Redesigning a minibinder against a heme NO-binding protein

The starting design is a 93-residue minibinder that lays its first helix among the helices of its target, a heme NO-binding protein. A strand and the binder's third helix add contacts alongside. All the structures here are predictions, and every binding outcome is computed from them rather than measured.

The target sequence: MHGVVNQAIEGLIIEKFGKEAWDEICVASNCQDTTFYNNQNYSDSLTYNLAINASKILQINLDDLLFEFGRYWVLTIANEKYNALLRSVGTNLTDFLIQLPNFHSRVMLYYPNIIPPEFKVKVISPTRIHLHYYSKRPGLECFVTGILDGLKTFFQSDCSIQLMEKGNEGEYHKILFEVRT

The starting design: SSIFEDFLYFILDFVQMLIQQAKKKGVKFPFEGYEYELSPKDVEKVFKFLKEKNKDYPIGFAFQDLLENNTVEEVKEIFKKEGIELKLIKKLQ

Backbone model:
Amino acid sequence: MHGVVNQAIEGLIIEKFGKEAWDEICVASNCQDTTFYNNQNYSDSLTYNLAINASKILQINLDDLLFEFGRYWVLTIANEKYNALLRSVGTNLTDFLIQLPNFHSRVMLYYPNIIPPEFKVKVISPTRIHLHYYSKRPGLECFVTGILDGLKTFFQSDCSIQLMEKGNEGEYHKILFEVRT
Amino acid sequence: SSIFEDFLYFILDFVQMLIQQAKKKGVKFPFEGYEYELSPKDVEKVFKFLKEKNKDYPIGFAFQDLLENNTVEEVKEIFKKEGIELKLIKKLQ
């Protein structure tokens, strides 16, 4: 697992629950003295154990943890490491989302075994946009909601984000968000 | 595969969207109290330069680190050697 995921877990837990909680989770996960670097790979089982033990010890369900991970990643790691690129796309959440739905399949050129999710934006009116999210994997809706909430905060946008529906389209899990200004 | 692999893949795809947008539209960003611009062609040159210097480091991280660890005059000097123009747009208030 790429170290950025483990850094997000560590940073979130320390910020919201404190260092003692993180140390307890690390003991439970057999990684008491591990430093996570963003350019290193770690075992997938380590990442899984960190999240499961965080969920158990903190008594937080995994969906709420996924929301907090998405939000935290935007407001800390993305803000710190991608600030210039983020601000170059747009100055508010709706402009950002309108500019983003470019080609996603190129991730497969770097990671040929990956089937990335697809993201489509439709402008309904000057104050309403629809964000369609497609993935072959269920369970990402809370993480995506966390990303959107983080971006709303990052851009200081006065808008609402609403999950309108979720379902299936063939082999894809489909989620629809509405963003209103 | 786990939900956390999907988290990683979403992050990688999101970063790739940012990189492709920068290549398509150029980049406008704040730097030392001013707004600067890189044209789409200059973004391609910057990303090539950063990838060659930092083969195992994400291009977005390398770009942000370049801006944070150097003054604007140092960045201009680095870019000049690579035939890249960092264009001043406006003063920020």

Along the binder's first helix, F4, F7, F10, F14 and L18 meet largely hydrophobic surfaces, while D6 forms a salt bridge with target R137. The strand and third helix sit against the target's stretch from K81 to S88. Each mutant is made from, and compared with, the working design, meaning the best one so far.

Would the A22G mutant bind better or worse than the starting design? Far worse, by prediction. Binder A22, in the first helix, only grazes target L85, yet with glycine the binder has no reliable placement. So small a contact hardly explains this, but glycine's flexibility may destabilize the helix.

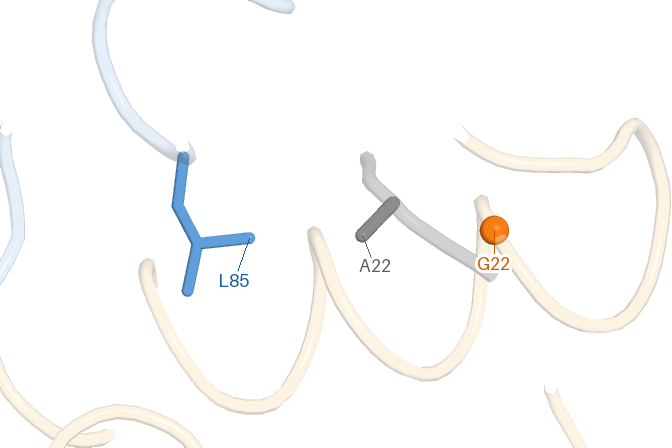
A22G beside target L85, with the old side chain in gray, the new one in orange and the target in blue. Here and below, any dashes link polar atoms that lie close in one sampled model; a bond that most other predictions lack is treated as absent in the text.

If the binder carried Q20M, how would it fare? Likely better, according to the prediction. Neither side chain makes a steady target contact from this first-helix position, so the contacts offer no direct explanation. Elsewhere, binder M17 picks up target P101 while some other packing is lost. Q20M enters the working design.

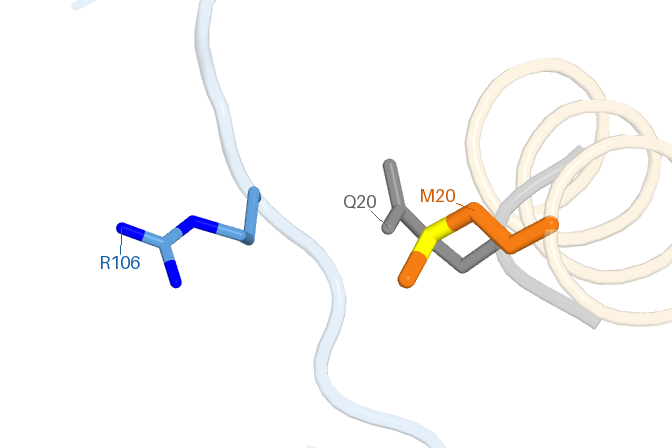
Q20M, shown with target R106.

Does L18Y improve recognition of the target? No, predicted recognition worsens sharply. Binder L18 nestles against target Y82, L86 and F96, whereas the mutant finds no convincing fit. Tyrosine's larger ring and polar hydroxyl probably suit this hydrophobic pocket poorly, and leucine stays.

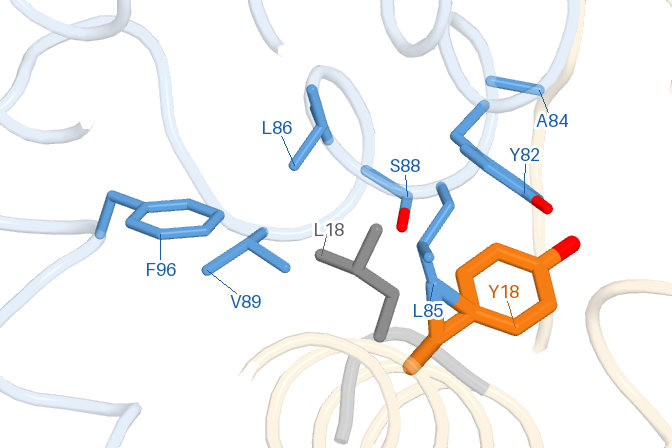
L18Y among target Y82, L85, L86, V89 and F96.

Where does K28R land relative to the working design? Below it in predicted binding. This strand residue hydrogen-bonds to target S88 through its backbone, and arginine preserves both that bond and the positive charge. Binder S1 loses a hydrogen bond to target R137, but nothing local accounts for the decline. Lysine is retained.

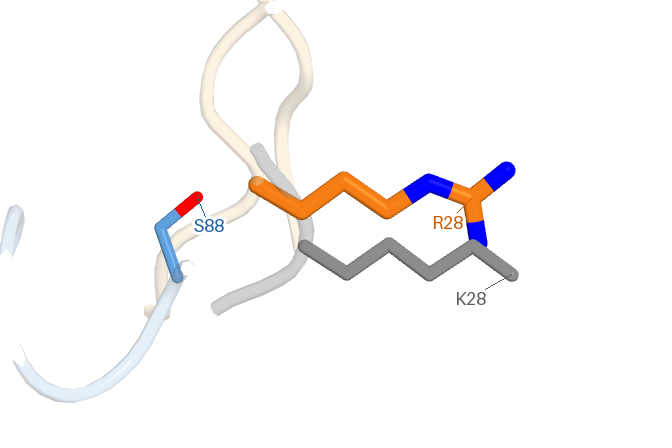
K28R next to target S88.

After F61M, how well is the binder expected to bind? Probably better than before. In the third helix, methionine rests against target K81 and Y82 just as phenylalanine does, and binder F14 regains a contact with target L151. A flexible chain may settle here more easily than a rigid ring. F61M joins Q20M in the working design.

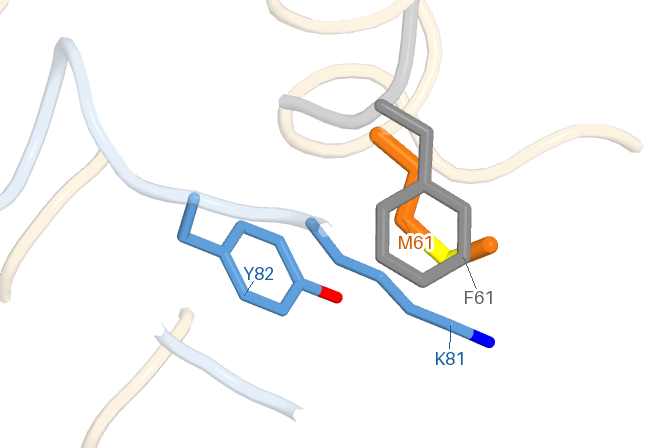
F61M with target K81 and Y82.

Would L18A make binding stronger or weaker? Much weaker, the prediction says. In the working design, binder L18 touches target L86 and F96; with alanine, no dependable arrangement of the complex emerges. Alanine is comfortable in helices, so the likelier problem is that its lone methyl group leaves the pocket unfilled.

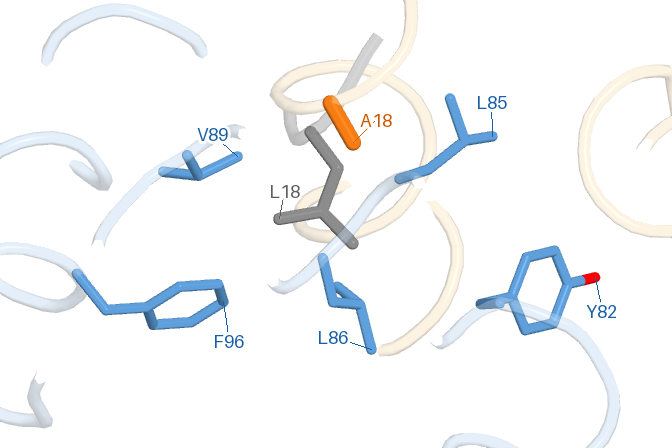
L18A with target Y82, L85, L86, V89 and F96.

How would a binder carrying D6A fare? Its predicted binding is far worse. Binder D6, early in the first helix, lies against target R137 and L140 and pairs its negative charge with the arginine. Alanine still touches both residues but cannot form the salt bridge, which suggests that the charge is what counts here.

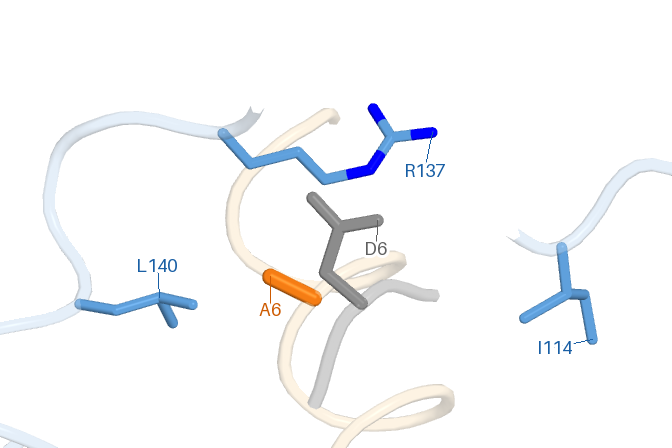
D6A near target I114, R137 and L140.

Does F63Y help the binder recognize its target? No, modelled recognition becomes much worse. Either ring, projecting from the third helix, sits against target A84 and L85, so the contacts leave the drop unexplained. One possibility is that the added hydroxyl is costly to accommodate in nonpolar surroundings.

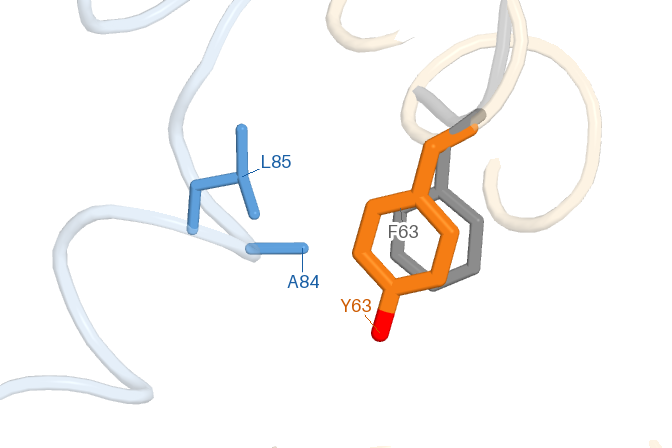
F63Y alongside target A84 and L85.

Where does Q64E stand against the working design? Far below it, as computed. Both versions of this third-helix residue touch target K81 and hydrogen-bond to the backbone of target N83 and A84, but glutamate loses the packing against N83. Despite the nearby lysine, a charge may be harder to draw out of water here than a neutral amide.

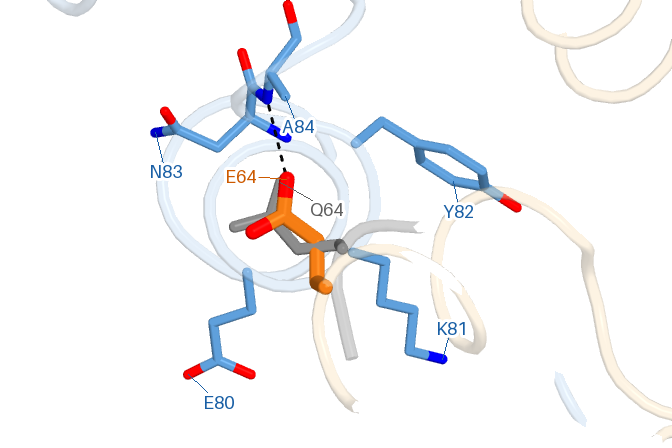
Q64E beside the target stretch from E80 to A84.

With L18F in place, how well should the binder bind? The prediction is far less well than before. Leucine's contacts with target L86 and F96 give way to a complex that cannot be modelled with confidence. Phenylalanine is hydrophobic too, so the pocket appears to select for size and shape as well.

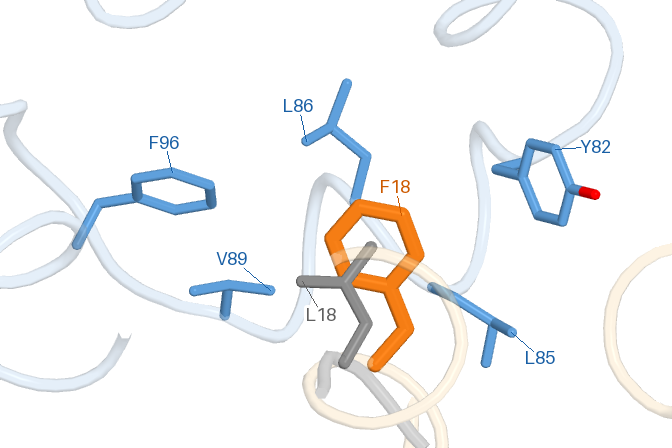
L18F amid target Y82, L85, L86, V89 and F96.

Would the L18N mutant bind better or worse than the working design? It is predicted to bind far worse. Asparagine is close to leucine in size, but would bring a polar amide to target L86 and F96, and the binder's placement becomes uncertain. Taken together, the substitutions here suggest a need for both leucine's shape and its nonpolar character.

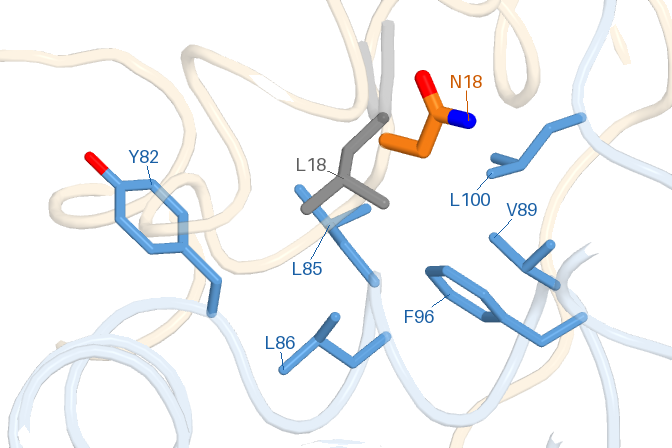
L18N, overlaid on the earlier design's pose, with target Y82, L85, L86, V89, F96 and L100.

Were the binder to carry M17Y, how would it do? Likely much worse, going by the computed result. Binder M17, in the first helix, contacts target L100, P101 and F103. Tyrosine gives up P101, adds V89, F96 and Q99, and hydrogen-bonds to the F96 backbone. Those extra contacts do not explain the loss, though fitting in a stiff ring may strain the interface. The working design still carries just Q20M and F61M.

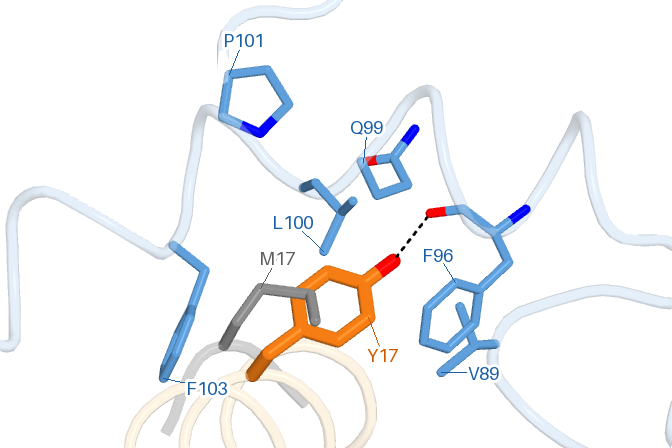
M17Y among target V89, F96, Q99, L100, P101 and F103.

Does V15D give better recognition of the target? Yes, predicted recognition improves. Binder V15, in the first helix, leans on target W73 and Y82. Aspartate lets go of W73 but stays against Y82 and forms a hydrogen bond with it, while binder D6 gains one to target Y133. A well-placed polar partner plausibly repays the lost hydrophobic contact. V15D is carried forward.

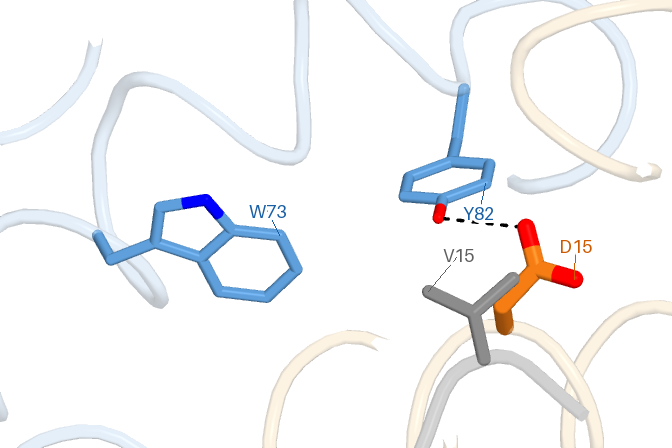
V15D with target W73 and Y82.

Where does L8V land compared with this updated working design? On par in predicted binding. Binder L8, in the first helix, is in contact with target H2, V5 and Y111, while the shorter valine only brushes target M1, H2 and V5. Close packing here seems to contribute little, or small gains elsewhere offset its loss. The working design keeps leucine.

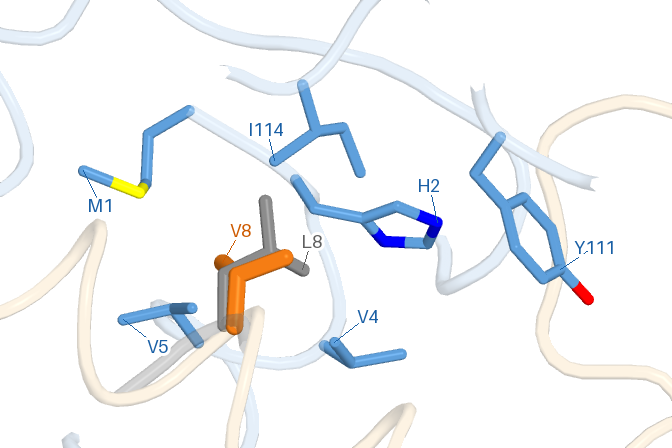
L8V near target M1, H2, V5 and Y111.

After Y9F, how well is the binder predicted to bind? About as well as before. Binder Y9, also in the first helix, hydrogen-bonds to the backbone of target M108. Phenylalanine loses that bond and a contact with target H104 but remains against V107, M108, I114, P116 and P117. The ring probably does most of the work. With no clear gain, tyrosine stays.

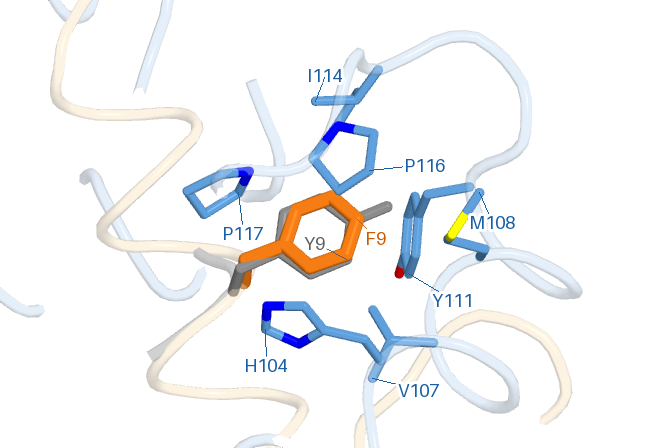
Y9F with target H104, V107, M108, I114, P116 and P117.

Would D15M bind better or worse than the working design? Far worse, in the prediction. Methionine touches target W73 and Y82, much as the original valine does, but gives up aspartate's hydrogen bond to Y82. Both hydrophobic residues trail aspartate, supporting the idea that this bond is worth more than the W73 contact.

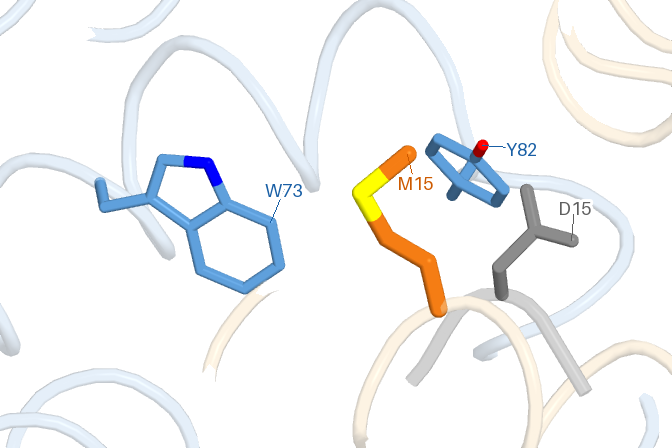
D15M beside target W73 and Y82.

The best design overall combines V15D, Q20M and F61M. Its predicted binding is far better than the starting design's, and its interface is modelled with confidence.

The final sequence: SSIFEDFLYFILDFDQMLIMQAKKKGVKFPFEGYEYELSPKDVEKVFKFLKEKNKDYPIGMAFQDLLENNTVEEVKEIFKKEGIELKLIKKLQ

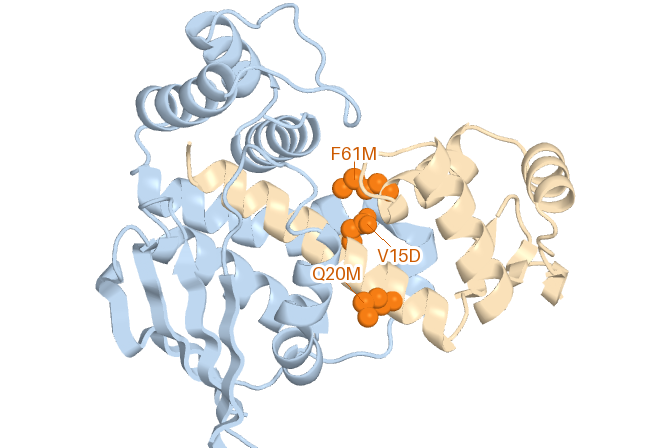
The whole final complex, with the target in pale blue, the binder in pale orange and the side chains changed by V15D, Q20M and F61M as orange spheres.

For this target, the predictions favor a helix rich in hydrophobic side chains. Binder F4, F7, F10 and F14 supply much of the packing, although no mutant tests them. Position 18 wants leucine against target Y82, L85 and L86, since smaller, aromatic and polar replacements all fare far worse. Methionine is preferred to tyrosine at binder position 17, to phenylalanine at 61, and to glutamine at 20, where it reaches target F103 and R106 in the final complex.

The predictions also favor a few specific polar partners: binder D6 for target R137, binder D15 for target Y82, and a neutral binder Q64 for the target backbone at N83 and A84. There is some freedom at binder position 8, which takes leucine or valine, and at 9, which takes tyrosine or phenylalanine. The choices to avoid are glycine at 22, arginine at 28, tyrosine at 63, glutamate at 64, and nonpolar replacements for the aspartates at 6 and 15.